User: The target is gamma-glutamylcyclotransferase from a Hadesarchaea archaeon, possibly just one domain of it, and the binder is a nanobody.

Target sequence: MTNVFVYGTLMREFRDPRSGEVVTHPRSNVLACYQPAVGRIRGFKLVWPSELNFPFIREDPSGSVRGELYQDVRDETVRRLDEIEGAPSGLFVKKVVEVELEDGRRVDAIVYVGGEELKKMSGWTGESLLP

Starting nanobody: QVQLVESGGGLVQAGGSLRLSCAASGSISSNYKMGWYRQAPGKERELVAAIILERFTYYADSVKGRFTISRDNAKNTVYLQMNSLKPEDTAVYYCNFRRLGEPEDEDEPYDYWGKGTPVTVSS

Folding the sequences together gives this model.
């Protein structure tokens, strides 16, 4: 059992209060049986180059990222998320982070951070994964 | 030994469409990025489109909305559907498979390149 913090394309909106419908993305089907809580992590920022169809986060001491915390995720589900995010190839890298919830609680979770090649696309190095 | 073979290039009128294909002649692991570069005479080679794990994509801004990349891992094949072609798309198009992770063994290549397929878009 592991807590997971997601952002970007893994997020799904909660129930629309006007319609009552839950809006989901195809990849968020893996987390369909879990209820997220809104949270924030510090020390990262969201990056979305125009050339990519996906965002990622990278370390940034002054930054923060808003997302969704999923608690007590089964190990089977975490393994599926690893595959979806390309963790074995190093496209994204898992890290343990502290998530700040809206009620002030703090909870440890894993998050998928952009790997070294994606970090180079931040503009600080002038290099890209895909050059 | 794995070889990449491009097909589908040629001469087409502006506004037309072409579909490029690139097939590997052998088995390739799933940790390769598959993509297309192009080079026009007198210009540097540029990355046009790339795809990782069938869904993480890159498109050069000059082709977004007009070109679509896809891959078929069962056939070790990458495709580039090129729509709304313009004269500035004229170039030799090269297929590339590039390893993202560590090699499965010491002899696994970092890159595979095709020989290129010319595309000419006439006005």
């Amino acid at each position: 059992m592991t807590n997971v913090f997601v952002y970007g394309t893994l997020m799904r909106e909660f129930r629309d209060p006007r319609s009552g419908e839950v809006v989901t993305h195809p990849r968020s089907n893996v987390l369909a049986c879990y209820q997220p809580a809104v949270g924030r992590i510090r020390g990262f920022k969201l990056v979305w180059p125009s050339e990519l169809n996906f965002p990622f986060i990278r370390e940034d001491p002054s930054g923060s990222v808003r997302g969704e915390l999923y608690q007590d995720v089964r190990d089977e589900t975490v393994r599926r998320l690893d595959e979806i995010e390309g963790a074995p190839s190093g496209l994204f890298v898992k890290k343990v982070v502290e998530v700040e919830l809206e009620d002030g609680r703090r909870v440890d979770a894993i998050v998928y951070v952009g790997g070294e090649e994606l970090k180079k696309m931040s503009g600080w190095t002038g290099e890209s994964l895909l050059p | 030994q794995v070889q990449l073979v491009e097909s589908g290039g040629g001469l087409v009128q502006a506004g037309g469409s072409l579909r490029l294909s690139c097939a590997a002649s052998g088995s390739i692991s799933s940790n390769y990025k598959m993509g297309w570069y192009r080079q026009a005479p007198g210009k540097e080679r540029e990355l046009v489109a790339a795809i990782i794990l069938e869904r993480f994509t890159y498109y050069a801004d000059s082709v977004k909305g007009r070109f679509t990349i896809s891959r078929d891992n069962a056939k070790n094949t990458v495709y580039l559907q090129m729509n709304s072609l313009k004269p500035e798309d004229t170039a030799v198009y090269y297929c590339n498979f590039r390893r993202l992770g560590e090699p499965e063994d010491e002899d696994e290549p970092y890159d595979y390149w095709g020989k290129g397929t010319p595309v000419t878009v006439s006005s």

Where does the nanobody sit?

Advisor: Mainly against the target's loop from Ser50 to Phe54 and a neighboring patch that includes Glu85, Leu91 and Phe92, with the binder's CDR2 loop making most of the contacts. Numbering runs sequentially along each chain, not by an antibody scheme. All structures and effects on binding here are computed predictions, not measurements.

User: Consider changing the binder's phenylalanine 56 to tyrosine and tyrosine 58 to lysine. Phe56 rests against target Phe54, Glu85, Leu91 and Phe92, and Tyr58 against target Glu51 and Leu52. Does this raise, lower or preserve predicted binding?

Advisor: It lowers it sharply relative to the parent, meaning the best design so far. No reliable binding pose emerges. Both changes make packed aromatic positions more polar, which may be the cost, but their effects cannot be separated.

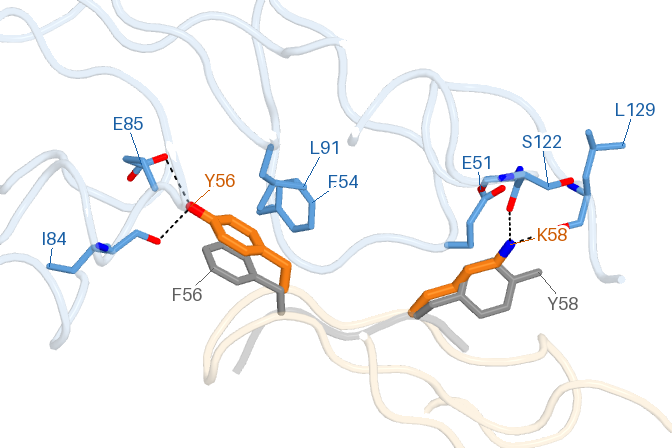
Phenylalanine 56 to tyrosine and tyrosine 58 to lysine near target Glu51, Phe54 and Leu91, with old side chains gray, new ones orange and target residues blue. Dashes in these pictures mark polar contacts in a single prediction; the text counts only contacts that most of the models share.

User: What is the expected affinity change for isoleucine 52 to valine, threonine 57 to aspartate and glycine 101 to leucine? Ile52 touches target Leu91, Thr57 hydrogen-bonds to target Asn53, and Gly101 grazes target Ser89.

Advisor: A large decrease, with no convincing placement on the target. Valine may reach Leu91 less well, or aspartate may disturb the bonds to Asn53, though the added bulk at 101 could also matter.

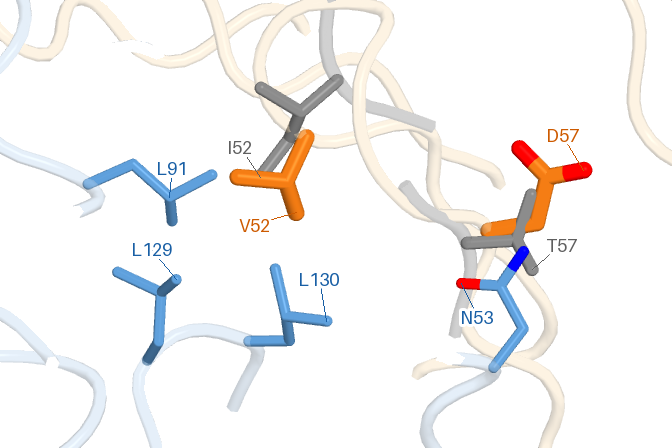
Threonine 57 to aspartate and isoleucine 52 to valine, overlaid on the parent's pose near target Asn53 and Leu91.

User: Lys33, in CDR1, has no steady target contact. Does predicted binding survive lysine 33 to glutamine intact?

Advisor: No, it weakens greatly, and the pose becomes uncertain. The parent's contacts do not explain this, although a positive charge might help near so acidic a site.

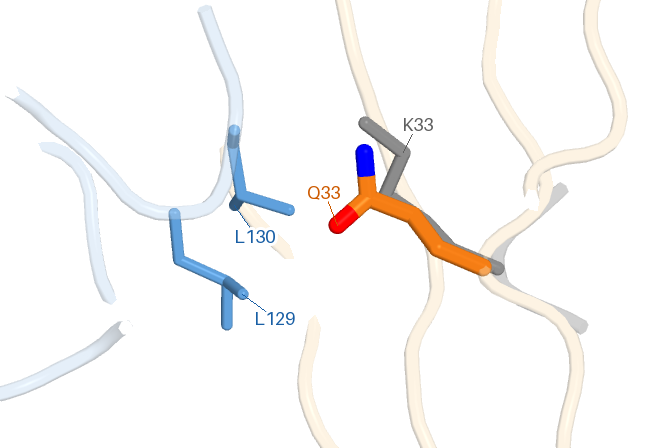
Lysine 33 to glutamine, overlaid on the parent's pose near target Leu129 and Leu130.

User: Does tyrosine 58 to arginine, replacing the ring that lies against target Glu51 and Leu52, make the modelled binder stickier?

Advisor: No, much less sticky, and it finds no dependable pose. Arginine could in principle pair with Glu51, so the result suggests that the ring's packing matters more here than an opposite charge.

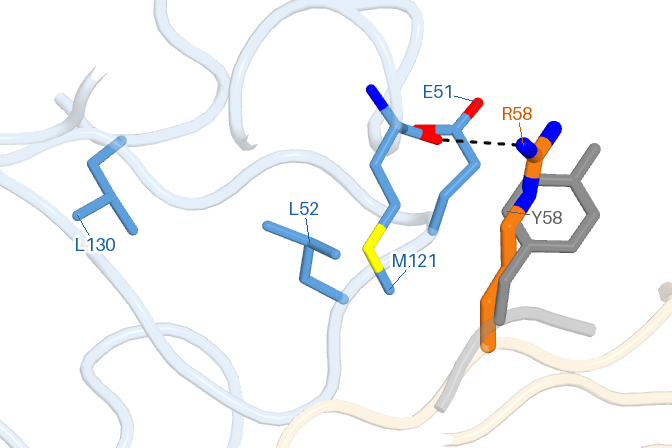
Tyrosine 58 to arginine beside target Glu51, Leu52 and Met121.

User: Consider lysine 33 to leucine, arginine 55 to methionine and phenylalanine 56 to threonine. Lys33 has no steady partner, Arg55 lies against target Arg27 and makes a backbone hydrogen bond to target Asn53, and Phe56 covers the patch around target Phe54. Does predicted binding rise, fall or hold?

Advisor: It falls steeply, leaving no trustworthy contacts to read. Any relief of repulsion from Arg27 is perhaps outweighed by losing the ring at 56 or the charge at 33.

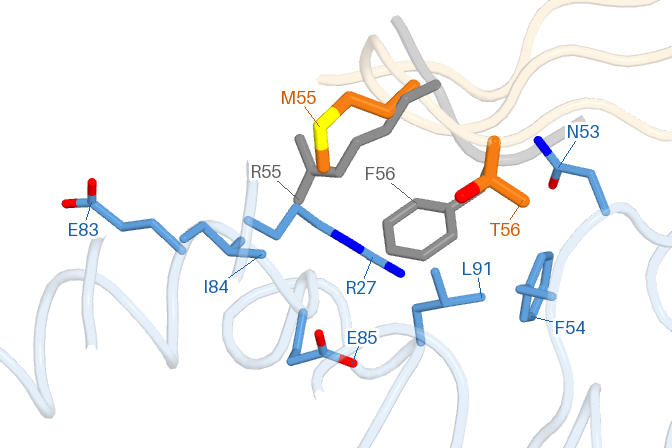
Phenylalanine 56 to threonine and arginine 55 to methionine, overlaid on the parent's pose near target Arg27, Asn53 and Phe54.

User: What is the expected affinity change for phenylalanine 56 to arginine alone? The ring contacts target Phe54, Glu85, Leu91 and Phe92.

Advisor: An increase, and this variant becomes the parent. Arg56 still leans on target Phe54 and Phe92, and adds a salt bridge to Glu85 and a hydrogen bond to the Ile84 backbone. These probably outweigh its closeness to target Arg27. The pose also shifts, bringing binder Ile52 against target Phe54 and separating the charges of binder Arg55 and target Arg27.

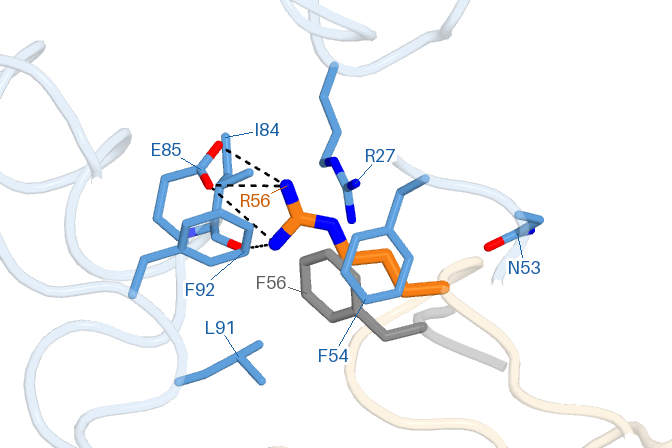
Phenylalanine 56 to arginine among target Arg27, Phe54, Ile84, Glu85 and Phe92.

User: Does predicted binding survive arginine 56 to glutamate with tyrosine 58 to arginine? Arg56 pairs with target Glu85, while Tyr58 now touches target Glu51, Leu52 and Met121.

Advisor: No, it weakens severely, with no settled pose. Glutamate would likely repel Glu85, and the change at 58 is already unfavorable alone in the starting design.

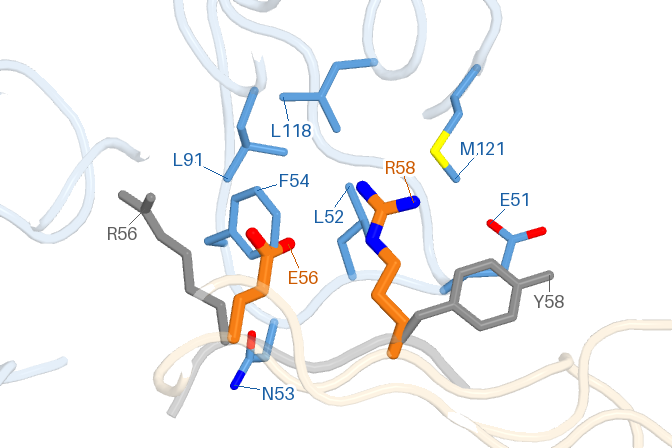
Arginine 56 to glutamate and tyrosine 58 to arginine, overlaid on the parent's pose near target Glu51, Leu52 and Phe54.

User: Does asparagine 31 to tyrosine, at a CDR1 position without a steady target contact, make the modelled binder stickier?

Advisor: No, far less sticky. Its placement becomes unreliable, and the contacts offer no explanation.

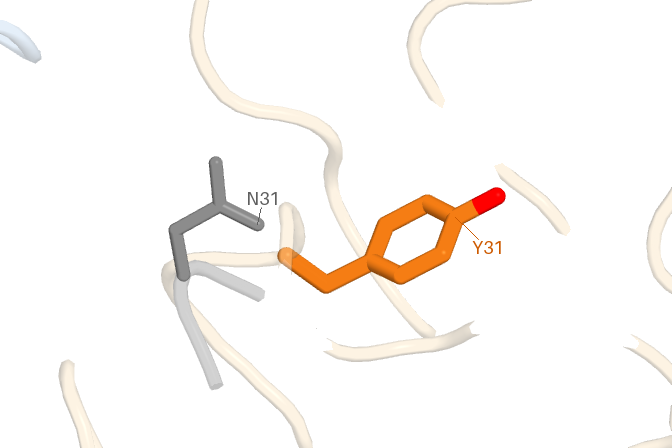
Asparagine 31 to tyrosine, overlaid on the parent's pose, with no target residue close enough to draw.

User: Consider isoleucine 52 to valine, tyrosine 58 to phenylalanine and leucine 100 to isoleucine. Ile52 meets target Phe54 and Leu91, Tyr58 meets target Glu51, Leu52 and Met121, and Leu100 meets target Ser89. Is predicted binding raised, lowered or preserved?

Advisor: Lowered a great deal, with no clear pose. All three changes are conservative, which suggests that exact shape or the tyrosine hydroxyl matters somewhere among them.

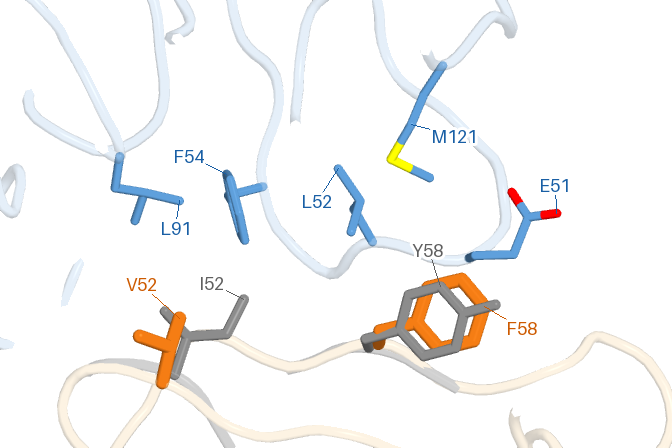
Tyrosine 58 to phenylalanine and isoleucine 52 to valine near target Glu51, Leu52, Phe54 and Leu91.

User: What is the expected affinity change for methionine 34 to arginine with arginine 56 to phenylalanine? Met34 has no steady target contact, whereas Arg56 bonds to target Ile84 and Glu85.

Advisor: A large decrease, and the complex is poorly defined. Phenylalanine cannot make those bonds. Position 34 also usually points into a nanobody's core, where a charge could disturb the fold.

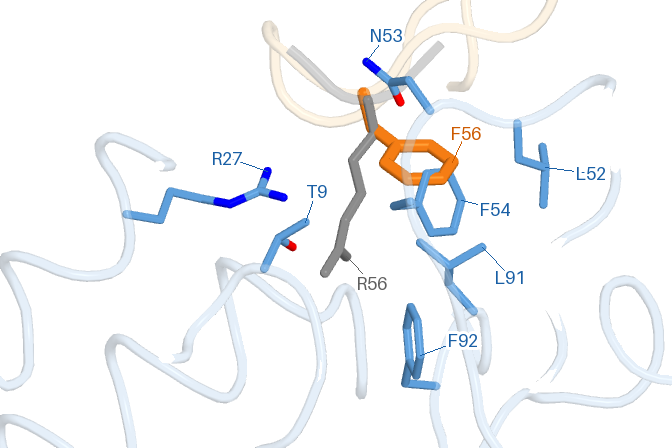
Arginine 56 to phenylalanine, overlaid on the parent's pose near target Phe54, Leu91 and Phe92.

User: Does predicted binding survive asparagine 31 to tyrosine with arginine 55 to leucine? Asn31 has no steady partner, and Arg55 makes a backbone hydrogen bond to target Asn53.

Advisor: Yes, and it improves, so both changes enter the parent. Leu55 keeps that bond and nestles against target Pro26, while Tyr31 makes no lasting contact. Since Tyr31 alone is unfavorable, leucine appears responsible, perhaps because an uncharged side chain better suits the surroundings of target Pro26 and Arg27.

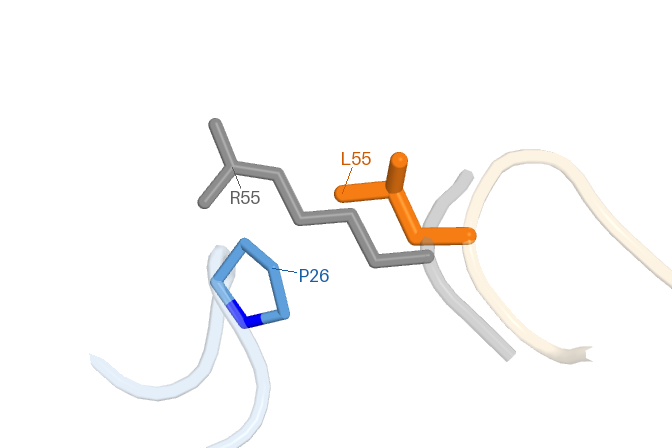
Arginine 55 to leucine beside target Pro26.

User: Do arginine 56 to tyrosine and tyrosine 58 to methionine make the modelled binder stickier? Arg56 engages target Phe54, Ile84 and Glu85, and Tyr58 covers target Glu51, Leu52 and Met121.

Advisor: No, much less sticky. Tyr56 hydrogen-bonds to target His25 and Glu85 and touches His25, Phe54 and Leu91. Met58 keeps target Leu52 and Met121 but loses Glu51, and binder Leu100 gains contact with target Ser89. The new contacts apparently cannot replace the salt bridge, the Ile84 bond and the ring at 58.

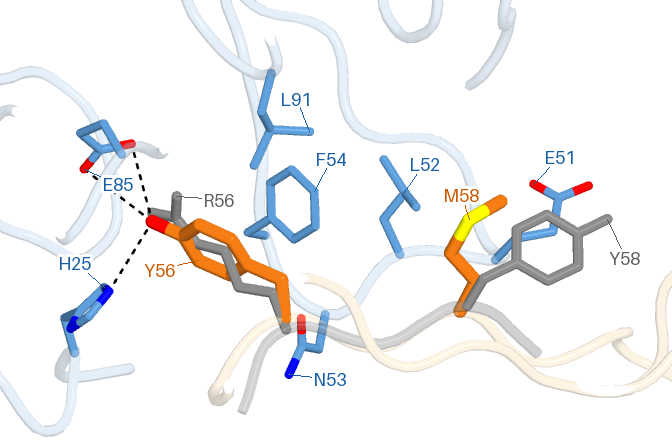
Arginine 56 to tyrosine and tyrosine 58 to methionine near target His25, Leu52, Phe54 and Glu85.

User: Consider leucine 55 to proline and tyrosine 58 to serine. Leu55 contacts target Pro26 and Asn53, and Tyr58 lies on target Glu51, Leu52 and Met121. Does this raise, lower or preserve predicted binding?

Advisor: It lowers it. Pro55 keeps the backbone bond to Asn53 and sits against target His25 and Pro26, but Ser58 only brushes Glu51 and Leu52. Lost packing at 58 is the likelier cause, though this trial does not isolate it.

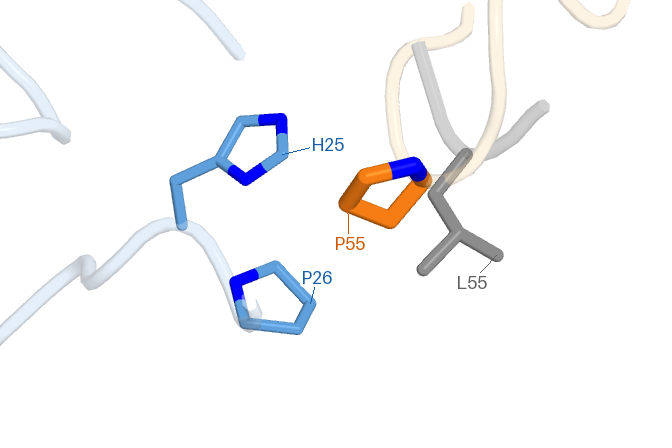
Leucine 55 to proline beside target His25 and Pro26.

User: What is the expected affinity change for glutamate 54 to glutamine, arginine 56 to aspartate and tyrosine 58 to isoleucine? Binder Glu54 and Arg56 form salt bridges with target Arg27 and Glu85 respectively, and Tyr58 covers the patch around target Leu52.

Advisor: A large decrease, without a credible pose. Neither salt bridge can persist as before and the ring is gone, so several losses probably add up.

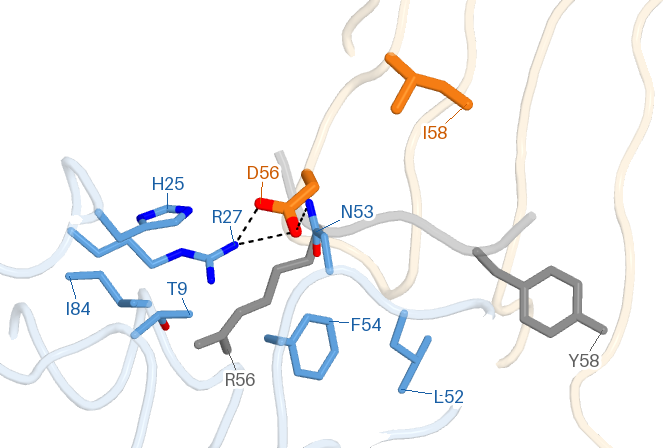
Arginine 56 to aspartate and tyrosine 58 to isoleucine near target Arg27, Leu52, Phe54 and Ile84.

User: Does predicted binding survive glutamate 54 to aspartate, leucine 100 to histidine and glycine 101 to phenylalanine? Glu54 pairs with target Arg27. In CDR3, Leu100 skims target Ser89, and Gly101 skims target Pro88 and Ser89.

Advisor: Yes, and it improves, so all three are carried forward. Asp54 keeps the salt bridge, adds a backbone hydrogen bond to Arg27 and touches target Ile84. Binder Arg56 now also leans on Arg27. His100 and Phe101 hardly reach the target, so a closer fit of the shorter acid is a plausible reason, but no change can be credited alone.

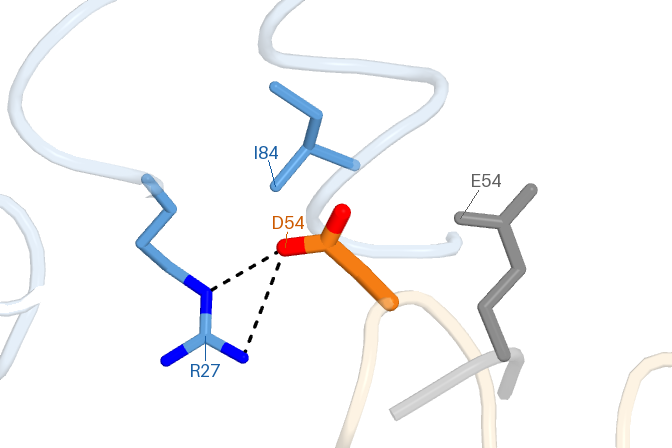
Glutamate 54 to aspartate beside target Arg27 and Ile84.

User: Do leucine 55 to tyrosine, arginine 56 to methionine and histidine 100 to leucine make the modelled binder stickier? Leu55 has its backbone bond to target Asn53, Arg56 engages target Arg27, Phe54, Ile84 and Glu85, and His100 grazes target Ser89.

Advisor: No, far less sticky. Tyr55 keeps the Asn53 bond, lies along target His25, Pro26 and Arg27, and bonds to the Ile84 backbone. Met56 touches target Phe54 and Leu91, and Leu100 meets Ser89 as binder Tyr32 loses it. The salt bridge to Glu85 disappears, as do binder Asp54's bonds to Arg27, probably costing more than the new packing returns.

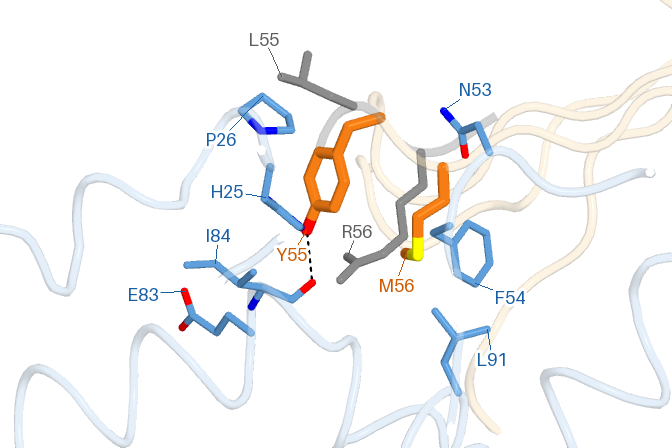
Arginine 56 to methionine and leucine 55 to tyrosine near target His25, Pro26, Phe54 and Ile84.

User: Which design comes out best overall?

Advisor: The one carrying Tyr31, Asp54, Leu55, Arg56, His100 and Phe101. Its predicted binding is far better than the starting design's, and its interface is modelled with confidence.

Final sequence: QVQLVESGGGLVQAGGSLRLSCAASGSISSYYKMGWYRQAPGKERELVAAIILDLRTYYADSVKGRFTISRDNAKNTVYLQMNSLKPEDTAVYYCNFRRHFEPEDEDEPYDYWGKGTPVTVSS

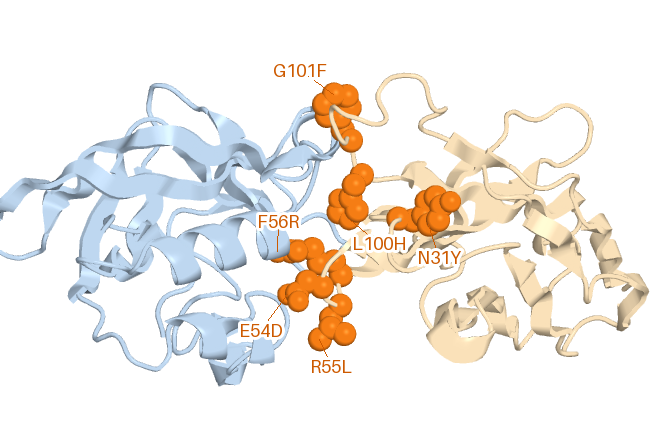
The whole final complex, with the target pale blue, the binder pale orange and the side chains that differ from the start as orange spheres.

User: What does this target want from a binder?

Advisor: The predictions favor an interface carried by CDR2. The clearest preference is arginine at 56, whose stem rests on target Phe54 while its tip reaches Glu85 and the Ile84 backbone. They also favor leucine over arginine at 55 and, less certainly, aspartate at 54 facing target Arg27. Position 58 does best as tyrosine, covering target Glu51, Leu52 and Met121.

Around these, binder Thr57 and Tyr59 bond backbone to backbone with target Asn53 and Glu51, and Ile52 offers a hydrophobic side chain to target Leu91. Framework Asp61 and Lys64 hold target Ser50, while binder Lys33 and Arg98 pair with target Glu117 in the final model.

The predictions argue against removing the charge at 33 or putting arginine at 58. Acids at 56, other replacements at 58 and valine at 52 also look best avoided, although each appears only alongside other changes.